Target, a DUF6960 family protein from Saezia sanguinis: MSEFSKNAFGTCVWNPAQGLELVHSESQATFPQFSVRIFRWIHADAEWLTLQYGDDVYKVKPQIFKAVPAPKFVLGEKVFVQRKKQAGNIVFMGWHFKHKHLVFLIAFDEKNHLVYILRVN

Starting binder, a nanobody (VHH): QVQLVESGGGLVQPGGSLRLSCAASGSTSIVNAYGWYRQAPGEQRESVASMNTGGITSYADSVKGRFTISRDNAKNTVALQMNSLKPEDTAVYYCHALRNTFPLNYHYWGQGTQVTVSS

Backbone model:
Amino acid sequence: MSEFSKNAFGTCVWNPAQGLELVHSESQATFPQFSVRIFRWIHADAEWLTLQYGDDVYKVKPQIFKAVPAPKFVLGEKVFVQRKKQAGNIVFMGWHFKHKHLVFLIAFDEKNHLVYILRVN
Amino acid sequence: QVQLVESGGGLVQPGGSLRLSCAASGSTSIVNAYGWYRQAPGEQRESVASMNTGGITSYADSVKGRFTISRDNAKNTVALQMNSLKPEDTAVYYCHALRNTFPLNYHYWGQGTQVTVSS
Repeated sequence: MSEFSKNAFGTCVWNPAQGLELVHSESQATFPQFSVRIFRWIHADAEWLTLQYGDDVYKVKPQIFKAVPAPKFVLGEKVFVQRKKQAGNIVFMGWHFKHKHLVFLIAFDEKNHLVYILRVN
Repeated sequence: QVQLVESGGGLVQPGGSLRLSCAASGSTSIVNAYGWYRQAPGEQRESVASMNTGGITSYADSVKGRFTISRDNAKNTVALQMNSLKPEDTAVYYCHALRNTFPLNYHYWGQGTQVTVSS
């Protein structure tokens, strides 16, 4: 279990119409728009939060980061799914805004063709 | 599947210019952004420039004002104009395509083209 601050995970729902300046110029072209992904906050300076989703890193203004409860699993983690009697990897971590809980996708193959949706909470 | 082929690398003196080009083929309609990454020996691969389908560009701080990314959507090509080249720009440059929709980011890479800036 890694050490997290209570605000280490959150959503950043954004599109350019809200203001390009809310995403660092290095990240503007690649940052996912209208995303429900849960990002991990890994660093901060006076102006920017550095966020991680899997192997990808982004910088954003703090005002678009909305903290969520710490997830029990992380992207890439191998987990055993009892209902399927099969091990898989976490390939998606998102926030269900209506029901206010975490959603994971678990893939059982390397090409992510066989997936299981896990709703937590 | 997306295939990417780079061209235009070579040897150039400091202060010189090169233009890299990348031809994209395959399922290109799924690509959200094209870009260029580079990797010098012993270094991690780093982002240089990207452009998304809406025309928004991103540049590494070290190349801003010197490098320009452009696209020709009709020809499925992306180019990197590199001006005022420095020895620090020496690297293998990779064309990159990104699908950043649900559920994961999918990254597609070219084979790379060598750029050497040396006096």

The site had three parts. The binder's CDR2 lay against target P16, L20 and the stretch from S25 to A29. CDR3 met a polar area around target T30, R37, D56 and Y58, and its tip reached a hydrophobic patch formed by target V91, F92 and L105. Residues are numbered sequentially along each chain, not by an antibody scheme.

All structures and outcomes here were computed, so they describe predicted interface quality and rest on no experiment. Each trial altered the template, meaning the best design up to that point, and was compared with it.

## Trial 1: positions 33 and 101

A33→G changed a CDR1 residue that grazed target A29, and T101→E changed a CDR3 residue whose backbone hydrogen-bonded to target R37. The pair underperformed in silico, so the starting design remained the template.

G33 had no lasting contact, and E101 hardly reached R37. Binder N100 traded its backbone hydrogen bond to R37 for one from its side chain. Placing an acid near this arginine was evidently not enough to form a salt bridge.

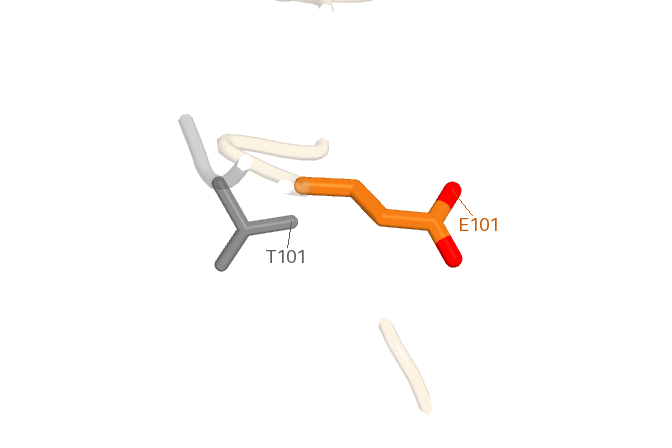
T101→E, with no target residue near enough to draw; close-ups show old side chains in gray, new ones in orange and target residues in blue. These views use one predicted model apiece and draw its polar contacts as dashes; only those that persist from model to model count as bonds in the text.

## Trial 2: positions 103 and 104

At the CDR3 tip, P103→Y and L104→A replaced residues resting on target F92 and V91, respectively. This design outperformed the template in silico and took its place.

Y103 lay against target F92 and L105 and made a backbone hydrogen bond to target Y53, while the A104 backbone bonded to target R37. Binder F102 moved from target L105 to V36, and binder N100 lost its hydrogen bonds. The tyrosine may have covered the hydrophobic patch better than proline, though neither substitution was tested alone.

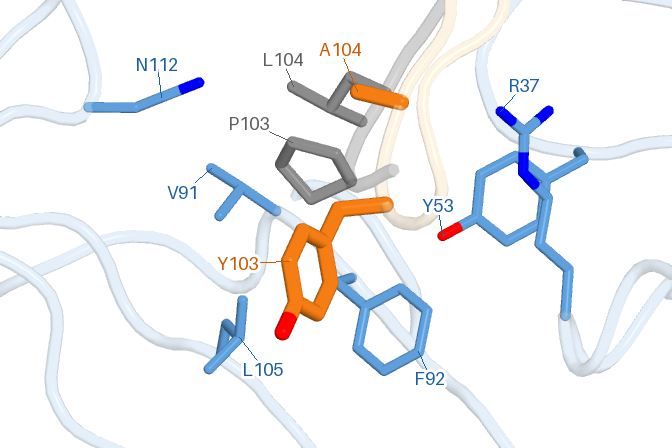
P103→Y and L104→A with target R37, Y53, V91, F92 and L105.

## Trial 3: positions 100, 105 and 107

N100→R, N105→D and H107→R altered the polar part of CDR3. N100 had only brushed target T30 and P32, N105 had hydrogen-bonded to target R37, D56 and Y58, and H107 had bonded to D56. Together they outperformed the template in silico, and all three were carried forward.

D105 formed a salt bridge with target R37, and R107 formed one with target D56. R100 leaned on target P32 and hydrogen-bonded to Y58 and the T30 backbone. Binder N52 gained a bond to the backbone of target A29, while binder Y103 lost its bond to target Y53. The complementary charges probably outweighed the cost of placing R100 near R37 and D105 near D56.

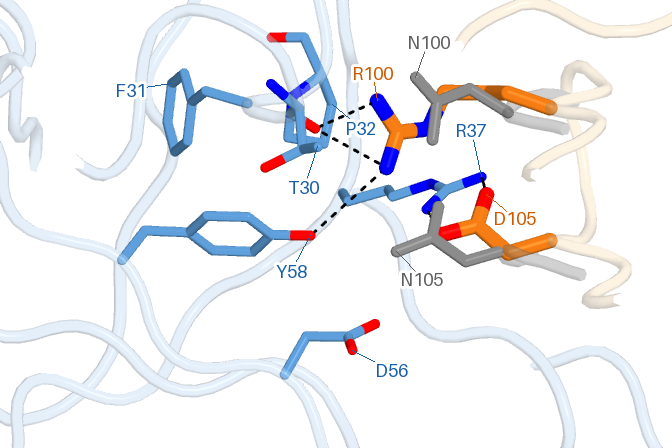
N105→D and N100→R with target T30, P32, R37, D56 and Y58.

## Trial 4: positions 32 and 104

N32→S changed a CDR1 residue with no stable target contact, and A104→L restored leucine where alanine now only skimmed target R37. The result outperformed the template in silico and became the new one.

L104 nestled against target V91, L105 and N112, whereas S32 still made no stable contact. Added hydrophobic burial is the likelier explanation, which suggests that trial 2 had gained despite its alanine.

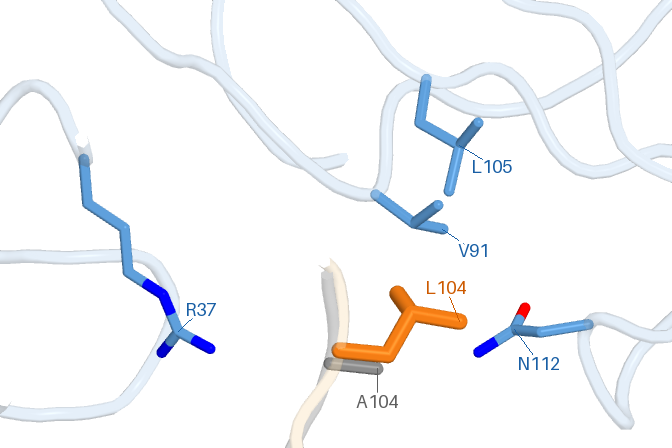
A104→L with target R37, V91, L105 and N112.

## Trial 5: positions 100 and 105

R100→Q replaced the arginine that touched target P32 and bonded to the T30 backbone, and D105→N replaced the salt-bridge partner of target R37. The variant underperformed by a wide margin in silico and was dropped.

Q100 kept the T30 bond but not the P32 contact. N105 hydrogen-bonded to target R37, D56 and Y58, and binder L104 left target N112. Neutral amides removed the like-charge pairings, yet apparently could not make up for the lost salt bridge and packing.

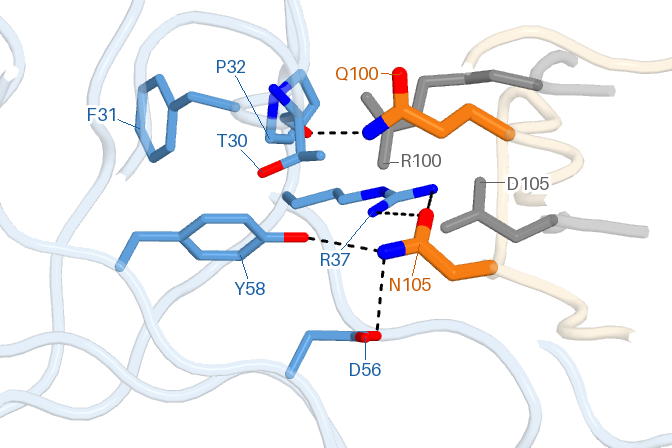
R100→Q and D105→N with target T30, P32, R37, D56 and Y58.

## Trial 6: positions 58, 105 and 107

S58→P was combined with D105→N and R107→K. In CDR2, S58 had touched target E26 and hydrogen-bonded to the backbone of S25, Q28 and A29; D105 and R107 had paired with target R37 and D56. In silico, the combination underperformed badly and was not kept.

P58 merely rested on A29, and binder K64 lost its bond to S25. K107 preserved the D56 salt bridge, while N105 only hydrogen-bonded to D56. Losing the serine hydroxyl and losing the R37 bridge were both plausible costs.

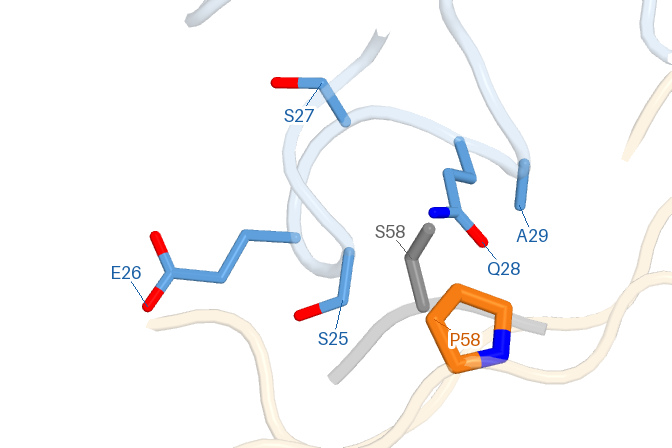
S58→P with target S25 through A29.

## Trial 7: positions 59 and 102

Y59→K changed a CDR2 residue in faint contact with target S25 and E26, and F102→Y added a hydroxyl to the ring lying on target V36. The design roughly matched the template in silico and did not replace it.

K59 remained peripheral, and Y102 still lay on V36. Both positions seemed to tolerate these substitutions, which left the contacts as they were.

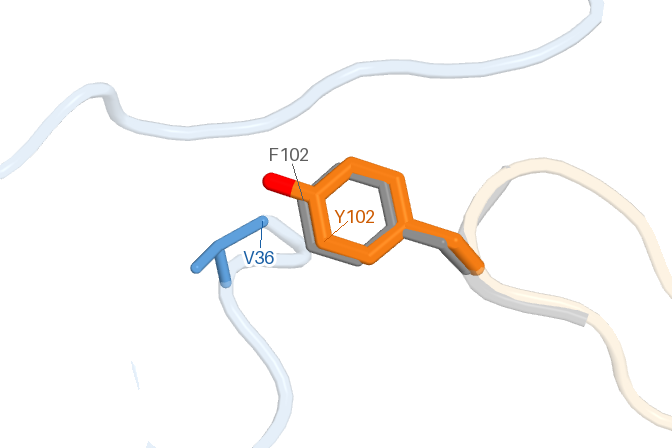
F102→Y with target V36.

## Trial 8: positions 105 and 107

D105→W and R107→H exchanged the residues that formed salt bridges with target R37 and D56. The template stayed, as this variant greatly underperformed it in silico.

W105 spread across target P32, R37, Y53, D56 and Y58, and H107 hydrogen-bonded to D56. Backbone bonding to R37 shifted from binder T101 to F102 and Y103. Broad contact was apparently a poor exchange for charge pairing in this polar area.

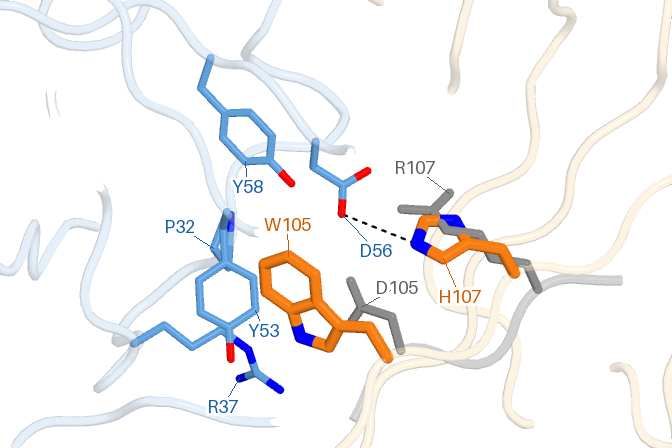
D105→W and R107→H with target P32, R37, Y53, D56 and Y58.

## Trial 9: positions 56, 100 and 104

I56→L, R100→G and L104→F spanned the whole site. I56 in CDR2 had sat against target P16, L20 and Q28, R100 against T30 and P32, and L104 against V91, L105 and N112. The set underperformed heavily in silico and was discarded.

L56 no longer reached P16, and G100 had no persistent contact, while F104 kept the leucine's partners. Glycine may also have loosened CDR3, but its effect could not be separated from the others.

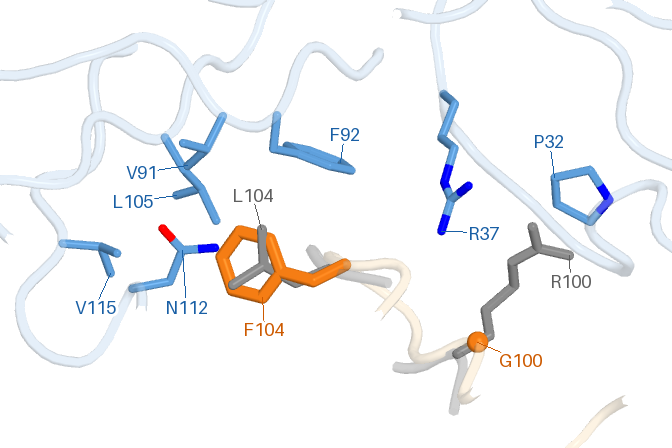
L104→F and R100→G with target P32, R37, V91, L105 and N112.

## Trial 10: positions 56, 100 and 104 again

I56→V, R100→D and L104→R replaced the same residues, whose target partners included L20, P32 and V91, respectively. This design underperformed the template in silico by a large margin and was set aside.

V56 retained only target Q28, and R104 only target N112. D100 gained a salt bridge with target R37 but gave up T30 and P32, and binder N52 lost its bond to target A29. The extra bridge seemingly could not offset weaker packing across the site.

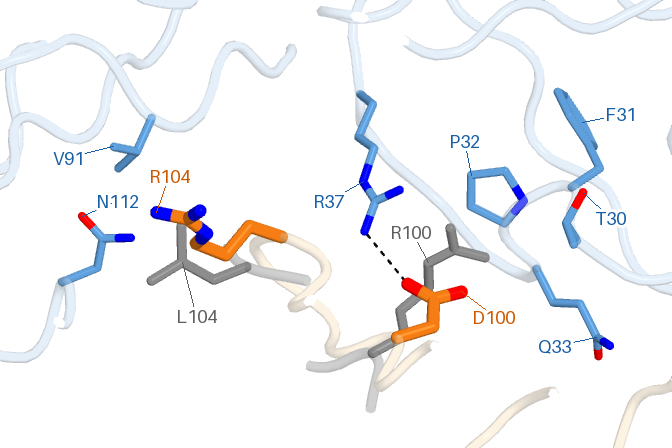
L104→R and R100→D with target T30, P32, R37, V91 and N112.

## Trial 11: positions 103 and 107

Y103→L replaced the ring on target F92 and L105, and R107→H replaced the arginine paired with target D56. The pair underperformed in silico, leaving the template unchanged.

L103 kept both hydrophobic partners, but H107 made no sustained contact. The missing salt bridge was the most visible candidate cause, although the smaller side chain at 103 may have contributed.

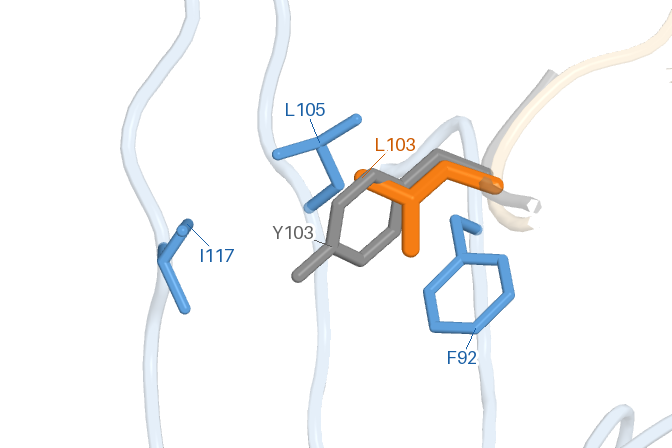
Y103→L with target F92, L105 and I117.

## Trial 12: positions 33, 58 and 59

A33→S, S58→T and Y59→W were made together. A33 had lightly touched target A29, and Y59 target S25 and E26, while S58 had hydrogen-bonded to the backbone of that stretch. In silico the variant underperformed, and none was retained.

T58 lay along target E26 to A29 without those hydrogen bonds, and binder N52 and K64 lost theirs too. S33 and W59 stayed marginal. Threonine also has a hydroxyl, but its extra methyl group may have prevented the geometry that serine achieved.

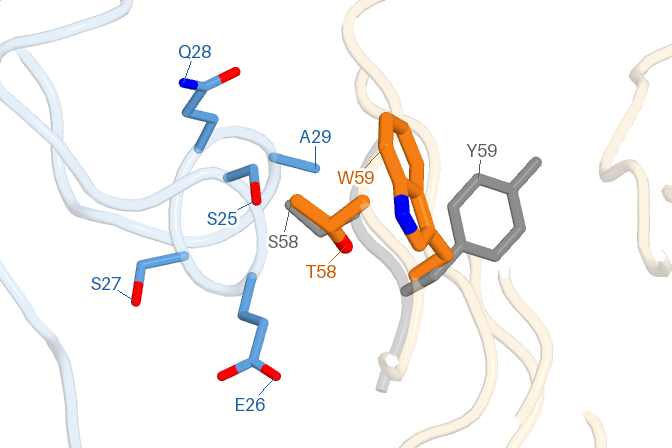
S58→T and Y59→W with target S25 through A29.

## Trial 13: positions 52 and 59

N52→K replaced a CDR2 amide that touched target A29 and bonded to its backbone, and Y59→H replaced the ring grazing target S25 and E26. These substitutions underperformed in silico and were not adopted.

K52 still touched A29 but made no hydrogen bond, and binder I56 lost target L20. H59 behaved much like tyrosine. The long lysine probably suited this close backbone contact less well than asparagine.

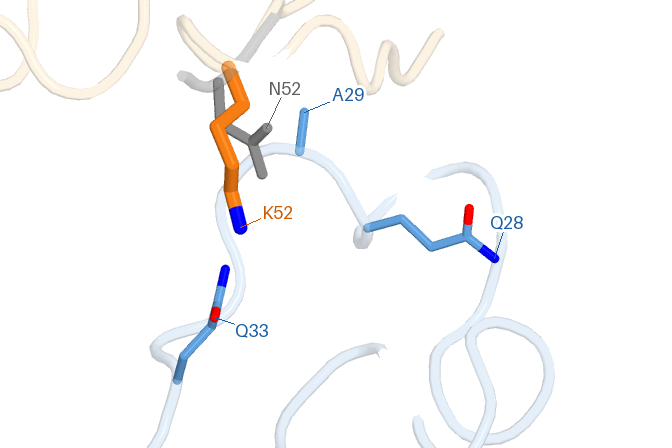
N52→K with target Q28, A29 and Q33.

## Trial 14: positions 56 and 105

I56→S changed the residue seated on target P16, L20 and Q28, and D105→N changed the acid paired with target R37. The design underperformed severely in silico, so the template stood.

S56 made only glancing contact with target L20, Q28 and A29, and N105 held R37 through a hydrogen bond instead of a salt bridge. Reduced hydrophobic burial and the missing charge could each have mattered.

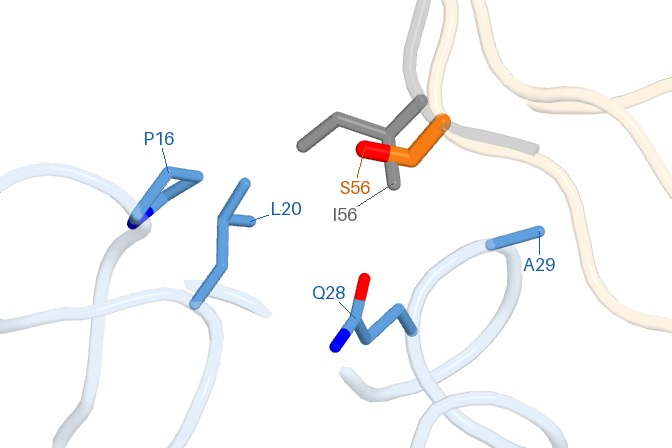
I56→S with target P16, L20, Q28 and A29.

## Trial 15: positions 103 and 107 again

Y103→I and R107→H replaced the tyrosine covering target F92 and L105 and the arginine bridging to target D56. The variant markedly underperformed the template in silico and was dropped.

I103 shifted to target V91, and binder L104 lost target L105 and N112, although binder F102 picked up F92. H107 hydrogen-bonded to D56. This design differed from that of trial 11 only at 103 yet lost more ground, suggesting that β-branched isoleucine disturbed the loop tip more than leucine did.

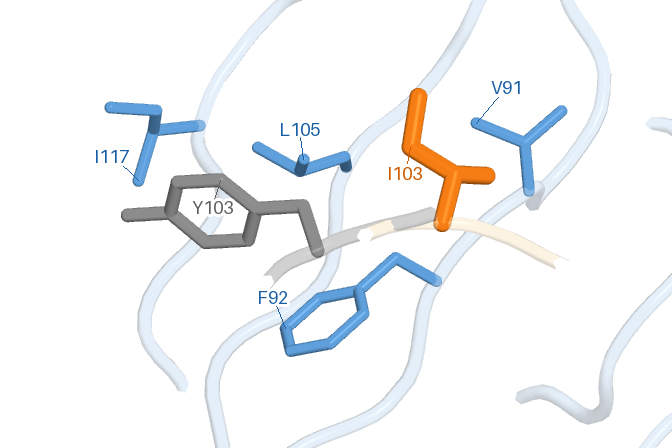
Y103→I with target V91, F92, L105 and I117.

## Trial 16: positions 52, 104 and 107

N52→R, L104→N and R107→Y replaced, in turn, the hydrogen-bond partner of target A29, the leucine on target V91, L105 and N112, and the salt-bridge partner of target D56. In silico this design underperformed drastically and was discarded.

The binder could not be placed reliably on the target, so no new contacts were available to explain the result.

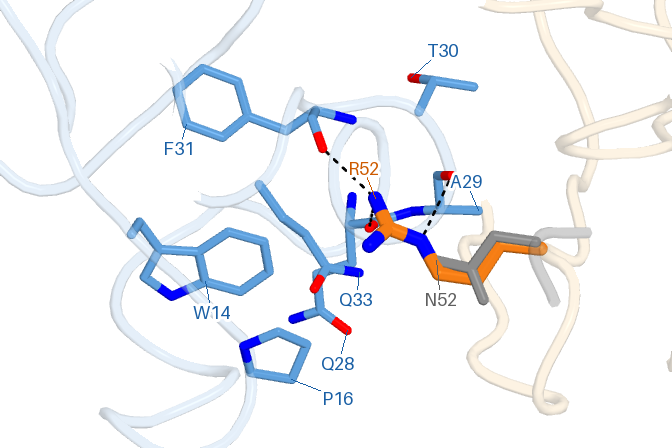
N52→R with target W14, P16, Q28, A29 and T30.

## Trial 17: positions 50 and 100

S50→W enlarged a CDR2 residue that scarcely met target A29 and T30, and R100→Y replaced the arginine engaging target T30 and P32. The pair underperformed the template by a wide margin in silico and was not kept.

W50 pressed on T30. Y100 covered target T30, F31 and P32 and hydrogen-bonded to Y58 and the T30 backbone, while binder N52 lost its bond to A29. Crowding or the loss of positive charge may have mattered, but the contacts did not readily explain so large a drop.

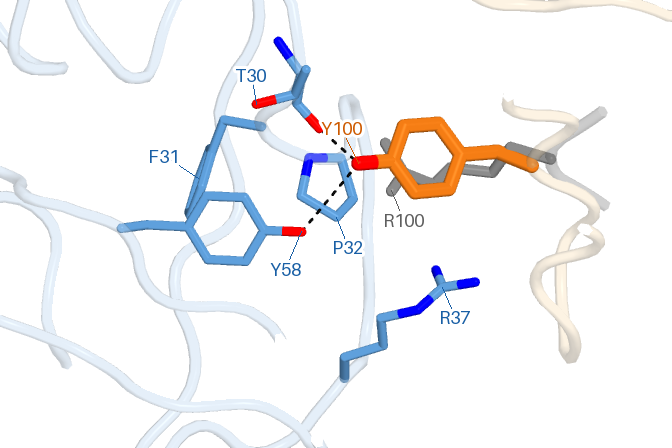
R100→Y with target T30, F31, P32, R37 and Y58.

## The final design and what the predictions favored

The best design came from trial 4 and far outperformed the starting nanobody in silico. It carried N32→S, N100→R, P103→Y, N105→D and H107→R, with leucine restored at 104.

Final binder: QVQLVESGGGLVQPGGSLRLSCAASGSTSIVSAYGWYRQAPGEQRESVASMNTGGITSYADSVKGRFTISRDNAKNTVALQMNSLKPEDTAVYYCHALRRTFYLDYRYWGQGTQVTVSS

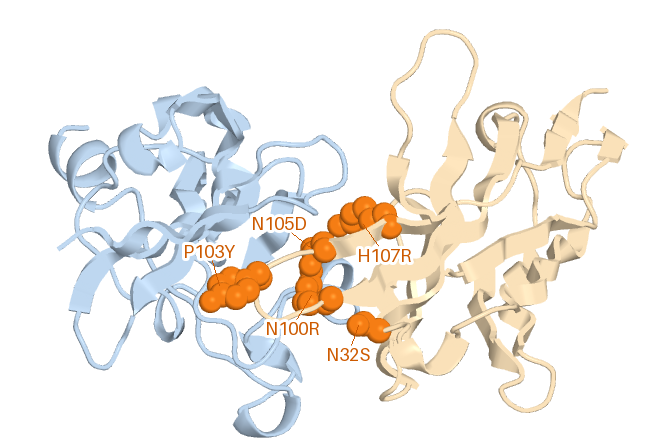
The final complex, with the target in pale blue, the binder in pale orange and side chains that differ from the start as orange spheres.

In the polar area, the predictions favored complementary charges: binder D105 opposite target R37, and binder R107 opposite target D56. Binder R100 accompanied them, engaging target T30 and P32. Every variant that replaced any of these three underperformed, though always with more than one substitution present.

At the CDR3 tip, they favored substantial hydrophobic side chains, with binder Y103 on target F92 and L105, and binder L104 on target V91, L105 and N112. Either phenylalanine or tyrosine at binder position 102 appeared to suit target V36.

In CDR2, they favored binder I56 against target P16, L20 and Q28, together with compact hydrogen-bonding residues, binder N52 and S58, facing the target backbone between S25 and A29. Binder position 59 was peripheral.

The predictions argued against neutralizing the salt bridges, putting small or polar residues at binder positions 56 and 104, introducing β-branching at 58 or 103, and adding bulky aromatics at 50, 100 or 105. These preferences were inferred from combined substitutions, but across them, touching more of the target did not by itself improve predicted binding.